User: The target is anaerobic sulfite reductase subunit C: MLVTVASGKGGTGKTTIVTNLALALVKKMPVQVLDCDVEEPNAHLFLHPVFQEEEEVTLLVPEVDNTKCNGCGKCSEVCAFHALAVAGGKVMTFPEMCHGCGGCAFACPRGAISEKPHRIGVVARGQAGRIDFAHGRIDVGVPLAPPVIRAVKRLARKEGLTLIDAPPGTSCPVVAAVKDSDFCLLVTEPTPFGLNDLKLAVGMVRELGIPFAVVINRSTLGDLRVERYCRQERIPILLKIPFDKRYAATYARGRCLVEEYPDWVPAFVGLWQEIERLVSQRARAAGN

The starting design is a 64-residue minibinder: SGKYRREYMSLMEIVKSYIARIEMTRESGKLSDKQKSVIIEDLEERIENIVVEQRRVVREMRAQ

The predicted pose of the binder on its target:
Amino acid sequence: MLVTVASGKGGTGKTTIVTNLALALVKKMPVQVLDCDVEEPNAHLFLHPVFQEEEEVTLLVPEVDNTKCNGCGKCSEVCAFHALAVAGGKVMTFPEMCHGCGGCAFACPRGAISEKPHRIGVVARGQAGRIDFAHGRIDVGVPLAPPVIRAVKRLARKEGLTLIDAPPGTSCPVVAAVKDSDFCLLVTEPTPFGLNDLKLAVGMVRELGIPFAVVINRSTLGDLRVERYCRQERIPILLKIPFDKRYAATYARGRCLVEEYPDWVPAFVGLWQEIERLVSQRARAAGN
Amino acid sequence: SGKYRREYMSLMEIVKSYIARIEMTRESGKLSDKQKSVIIEDLEERIENIVVEQRRVVREMRAQ
């Protein structure tokens, strides 16, 4: 089962939900964690994996043979991203602007454009105890996160539970992380900005057609507007975690709640059971 | 092959249209920064989906 944990903004405690859920379940079933926050991966700070493999993530970008090029500019005309420019009868490439569509190489009437791998990031894989762990990291200055997110997601195992830690927000990288999941768990906090960002995330997940529910983190630091919104929209709230300075201190030490407060284990096991129930209900409603 | 080239170019015209809408949104005097961000991020997501489709079209052309 593939479960993505997402939020409408950073700082909601999304990663702590992922890591606590993984640790609560690892003795009961196979668990995999995929950290898809490729601009700022941070699940490793809590799970302390030992990495065994690293692989480059590449995008196919144009390479121009200027001995064959006649400067006609057809390659630039078919590129909406300005990854090629004509100057002085030559074509210059800007691989950092390229999205990897392959059209410029195909459009060249002189066969002057080939494609080459251009490194955009890395994927690292290993183990955090019994947890299978991977994360991706985009290279500095590279604007395209989705290809690195897709590379991490390709490591998803078919058996057991795969937890994806999505990047924050509702942008294209978040959609790449959430797409094709069996379930999406939205982590929010009870603030005016938390509600606005939750509404955007709900809109995104509904557009993707993925079953979802909400976790309210720091549930005692705000008001009831998130709970009221979820009630009005018939959105299940599966867990509320109160604000507590002890929990903040635990996270500051690089540990999880279920490690320091074992009484939290049943709450995260219960969260998983509710996710399983909701996924099973959706499958029966789809006409199994 | 002419069919796949037309399909690729049709997809690229949609991408150009979305890029133009992003530029217009950035320059709007009527929208808040939050409203601009929502519109731009939606259009950027649509562009990425089209690029993935364009790569598929190019692969199909090469397989012919």

How does it sit on the target?

Advisor: It uses two helices. The first lies against target Val78, Ala80 and Phe81. The second stretches from target Leu200, past Cys172 and Arg150, to the loop around Cys101 and nearby Glu115. All structures and outcomes here are computed predictions, not measurements.

User: What does K34V do?

Advisor: Binder Lys34, on the second helix, forms a salt bridge with target Asp197. The mutant is far more likely to bind, by the model, and becomes the working design. Val34 rests against target Leu200 and Met204, and the binder shifts, bringing its Ser37 against target Ser171 and Cys172. This hydrophobic patch probably suits a nonpolar side chain better than a charge.

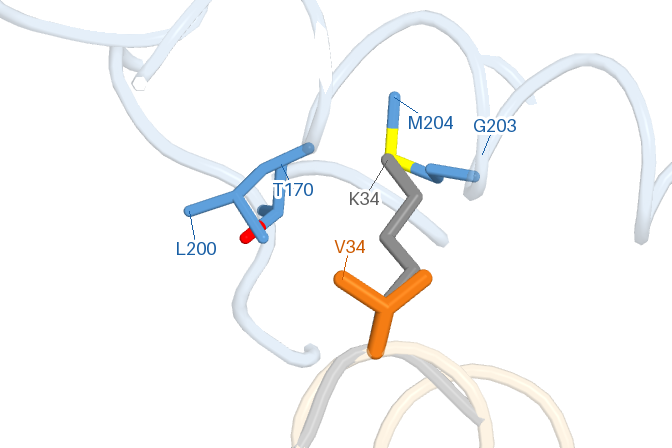
K34V near target Leu200 and Met204, with the old binder overlaid on the new pose, the old side chain gray, the new one orange and target residues blue. Dashes in these pictures mark polar contacts in a single prediction; only those that persist from model to model count as bonds in the text.

User: What about R55T?

Advisor: Binder Arg55, further along that helix, touches target Leu60, hydrogen-bonds to the Gly100 backbone and pairs with Glu115. The mutation is predicted to be very damaging. Threonine keeps only the Leu60 contact, presumably lacking the reach and charge for the rest.

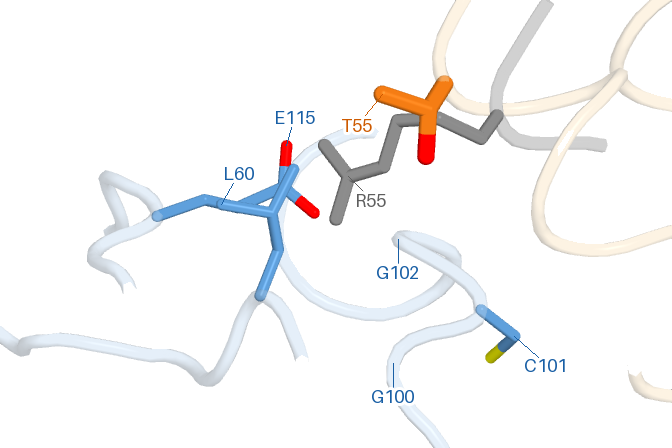
R55T beside target Leu60, Gly100 and Glu115.

User: And S37T/R55Y?

Advisor: Binder Ser37 meets target Ser171 and Cys172, while Arg55 holds target Leu60, Gly100 and Glu115. This mutant underperforms the working design in silico. Thr37 keeps serine's partners, and Tyr55 lies against target Leu60 and Cys101 without the hydrogen bond or salt bridge. That loss is a likely cause, though the two mutations are not separated.

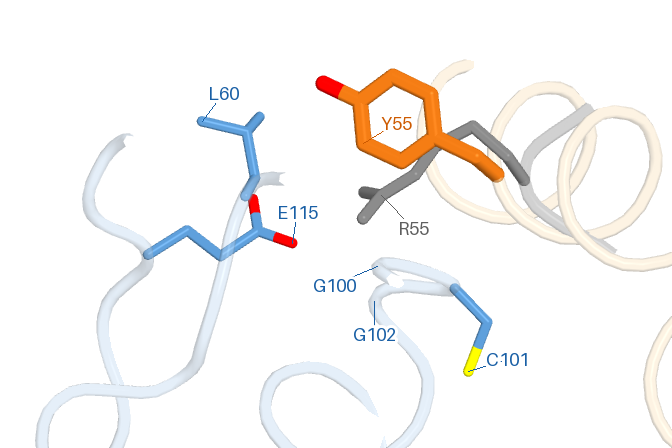
R55Y with target Leu60, Cys101 and Glu115.

User: How does V38Y/R55W fare?

Advisor: Binder Val38 nestles among target Val175, Glu207 and Leu208, and Arg55 again links to target Gly100 and Glu115. The pair is predicted to diminish binding sharply. The mutant cannot be placed reliably on the target, so there are no new contacts to interpret. Either bulky ring might be hard to accommodate.

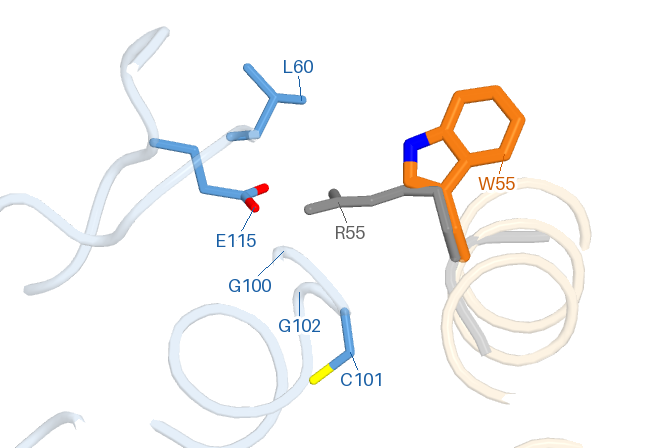
R55W near target Leu60 and Glu115, with the mutant overlaid on the working design's pose.

User: What happens with E48R?

Advisor: Binder Glu48, midway along the second helix, forms salt bridges with target Arg150 and Arg154. Reversing its charge is predicted to be very harmful. Arg48 sits close to target Arg150, so repulsion probably replaces attraction.

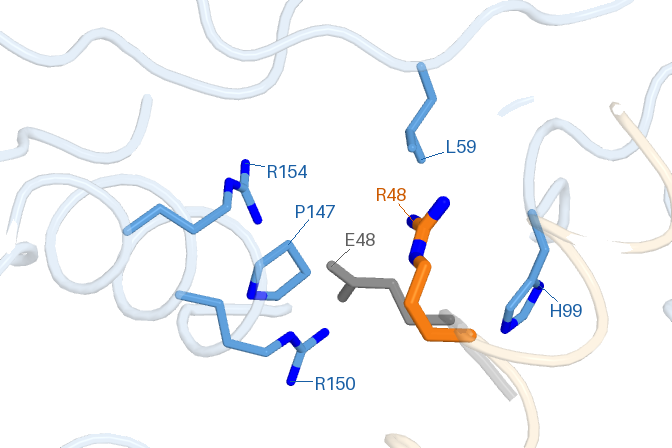
E48R beside target Arg150 and Arg154.

User: And S37I?

Advisor: Binder Ser37 touches target Ser171 and Cys172. Isoleucine is predicted to be tolerated, with no clear gain, so serine stays. Ile37 meets the same residues, suggesting that the hydroxyl is dispensable and extra bulk adds little.

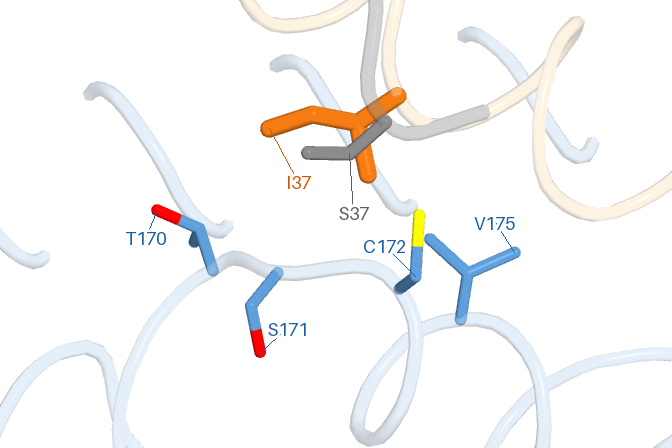
S37I with target Ser171 and Cys172.

User: What does R5M/E41D do?

Advisor: Binder Arg5, on the first helix, has no lasting target contact. Binder Glu41 pairs with target Arg150 and touches Pro146, Cys172, Val175 and Ala176. The mutant is about as likely to bind, by the model, and is not kept. Met5 reaches target Phe106 and Ala107, while the shorter Asp41 bridges to target Arg150 and Lys179 but leaves Pro146 and Cys172. Gains and losses may cancel.

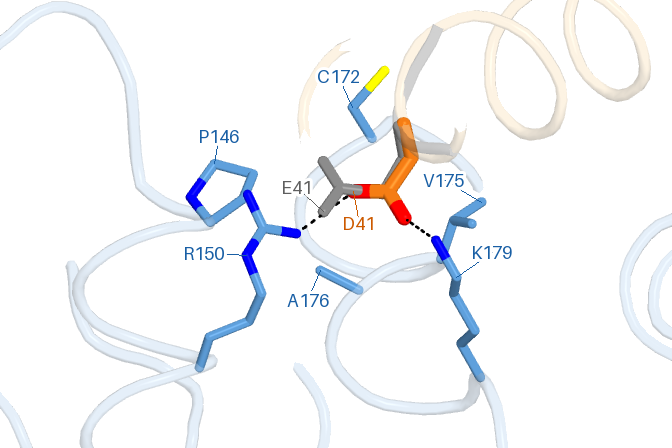
E41D among target Arg150, Val175, Ala176 and Lys179.

User: How about E44R?

Advisor: Binder Glu44 only grazes target His99 and Arg150. This reversal is predicted to be harmless but no improvement, so the working design stands. Arg44 leans on target Leu144. Unlike binder Glu48, Glu44 has no salt bridge to lose, which may explain the tolerance.

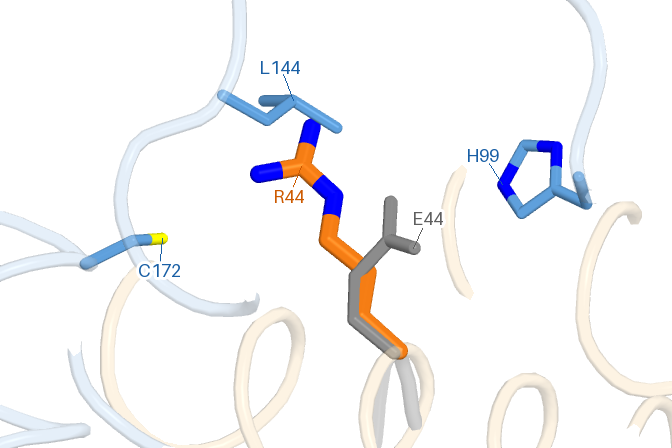
E44R near target His99 and Leu144.

User: And Q35H?

Advisor: Binder Gln35 just brushes target Glu207. The mutant performs about the same in silico and is not carried forward. His35 makes fuller contact with Glu207, apparently to little effect.

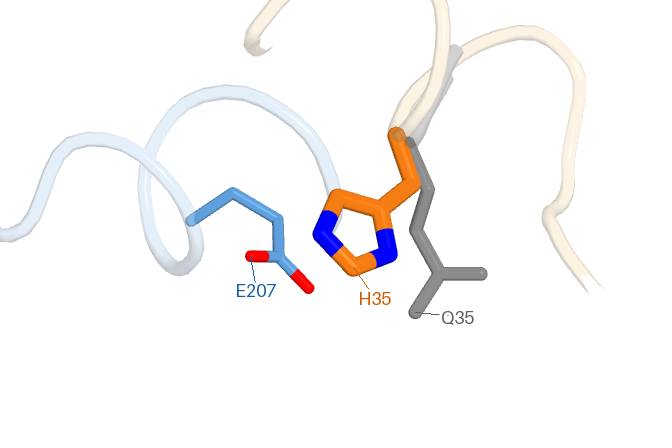
Q35H beside target Glu207.

User: What about Q35Y/S37T?

Advisor: Binder Gln35 skims target Glu207, and Ser37 adjoins target Ser171 and Cys172. Together the mutations are predicted to be highly damaging. Both new side chains keep those partners, while binder Val34, Val38 and Ile40 lose target Leu200, Val175 and Cys172, respectively. The helix may seat less well, but S37I tolerates similar losses, so the contacts do not fully explain this result.

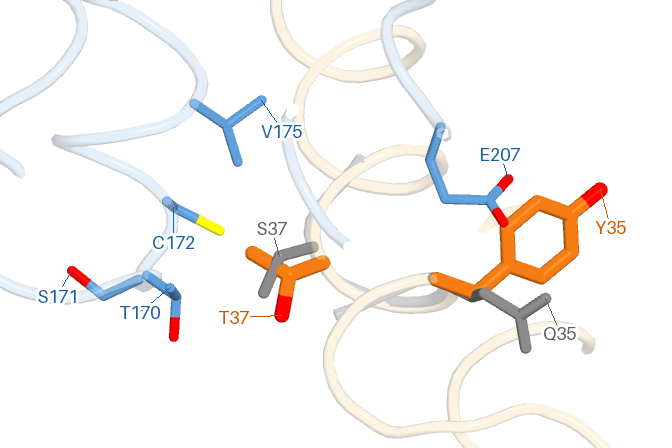
Q35Y/S37T with target Ser171, Cys172 and Glu207.

User: How does Y8F/V58I fare?

Advisor: Binder Tyr8 touches target Cys101 and Gly103, and Val58, from the other helix, touches target Gly102. The pair is predicted to boost binding, and this mutant becomes the working design. Phe8 lies against target Gly103 and Phe106, Ile58 stays on Gly102, and binder Arg55 gains a hydrogen bond to the target's Cys101 backbone. More hydrophobic side chains plausibly suit this surface, though this comparison cannot divide the credit.

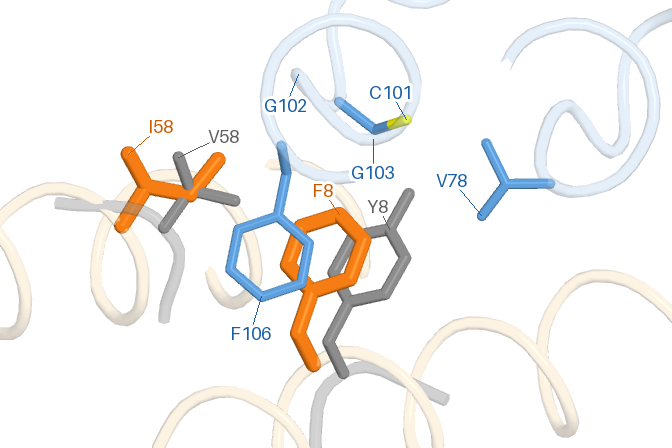
Y8F/V58I near target Gly102, Gly103 and Phe106.

User: What happens with R5M/I19L?

Advisor: Binder Arg5 now touches target Phe106, and Ile19 rests on target Ala80 and Phe81. The mutant outperforms the working design in silico and takes its place. Met5 covers target Phe106 and Ala107, while Leu19 keeps isoleucine's partners. Methionine may suit that nonpolar patch, or leucine may fit more snugly; neither is tested alone.

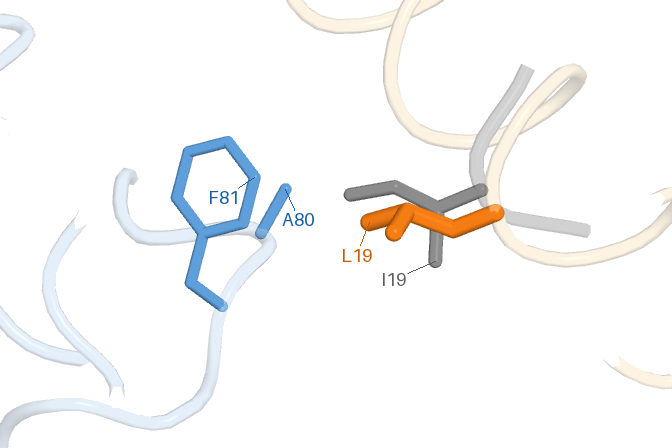
I19L beside target Ala80 and Phe81.

User: And I58V?

Advisor: Binder Ile58 now contacts target Gly102 and Phe106. With valine the design is less likely to bind, by the model, so isoleucine stays. Val58 keeps Phe106 but loses Gly102, although binder Arg62 regains a salt bridge with target Glu115. Isoleucine's extra carbon probably helps fill the space against the loop.

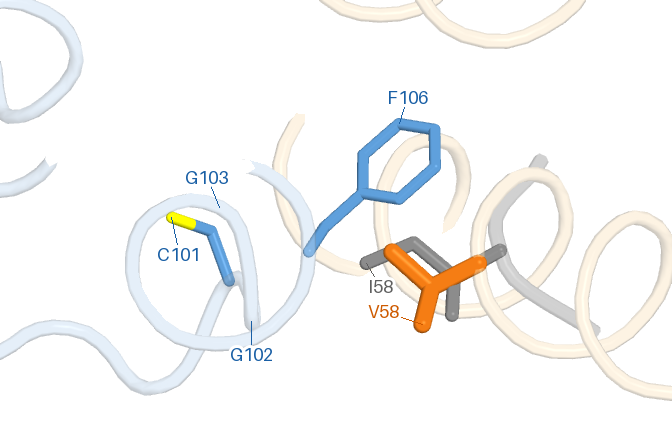
I58V with target Gly102 and Phe106.

User: What does F8M/Q54F do?

Advisor: Binder Phe8 spans target Val78, Cys101, Gly103 and Phe106, and Gln54 touches target Cys101. This mutant underperforms badly in silico. Met8 retains only Phe106, while Phe54 still meets Cys101. Losing the broad ring at position 8 is a plausible cause, but Phe54 may contribute.

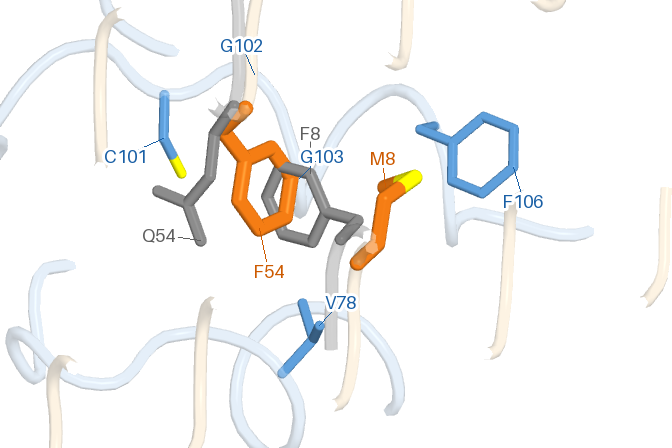
F8M/Q54F near target Val78, Cys101 and Phe106.

User: Which design comes out best overall?

Advisor: The one carrying R5M/Y8F/I19L/K34V/V58I: SGKYMREFMSLMEIVKSYLARIEMTRESGKLSDVQKSVIIEDLEERIENIVVEQRRVIREMRAQ

It is far more likely to bind than the starting design, by the model, and its interface is predicted with confidence.

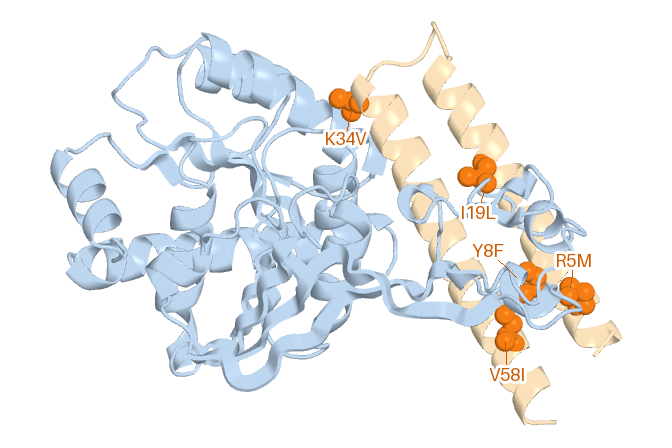
The final complex, with the target pale blue, the binder pale orange and the R5M/Y8F/I19L/K34V/V58I side chains as orange spheres.

User: What does this target want from a binder?

Advisor: The predictions favor nonpolar contacts at both ends of the interface, with acidic side chains between. At one end, binder Val34 meets target Leu200 and Met204. At the other, binder Met5, Phe8 and Ile58 gather around target Phe106, though only isoleucine's benefit is shown separately. Binder Leu19 covers target Ala80 and Phe81.

In the middle, binder Glu41 and Glu48 complement the target's basic patch around Arg150. Position 55 favors arginine, which reaches both the target's Gly100 backbone and Glu115.

The predictions argue against lysine at binder position 34, a positive charge at 48, replacing Arg55 or shortening Ile58. They also disfavor V38Y/R55W, Q35Y/S37T and F8M/Q54F as pairs. Binder positions 35, 37 and 44 each accept the single substitution tried, without a predicted gain.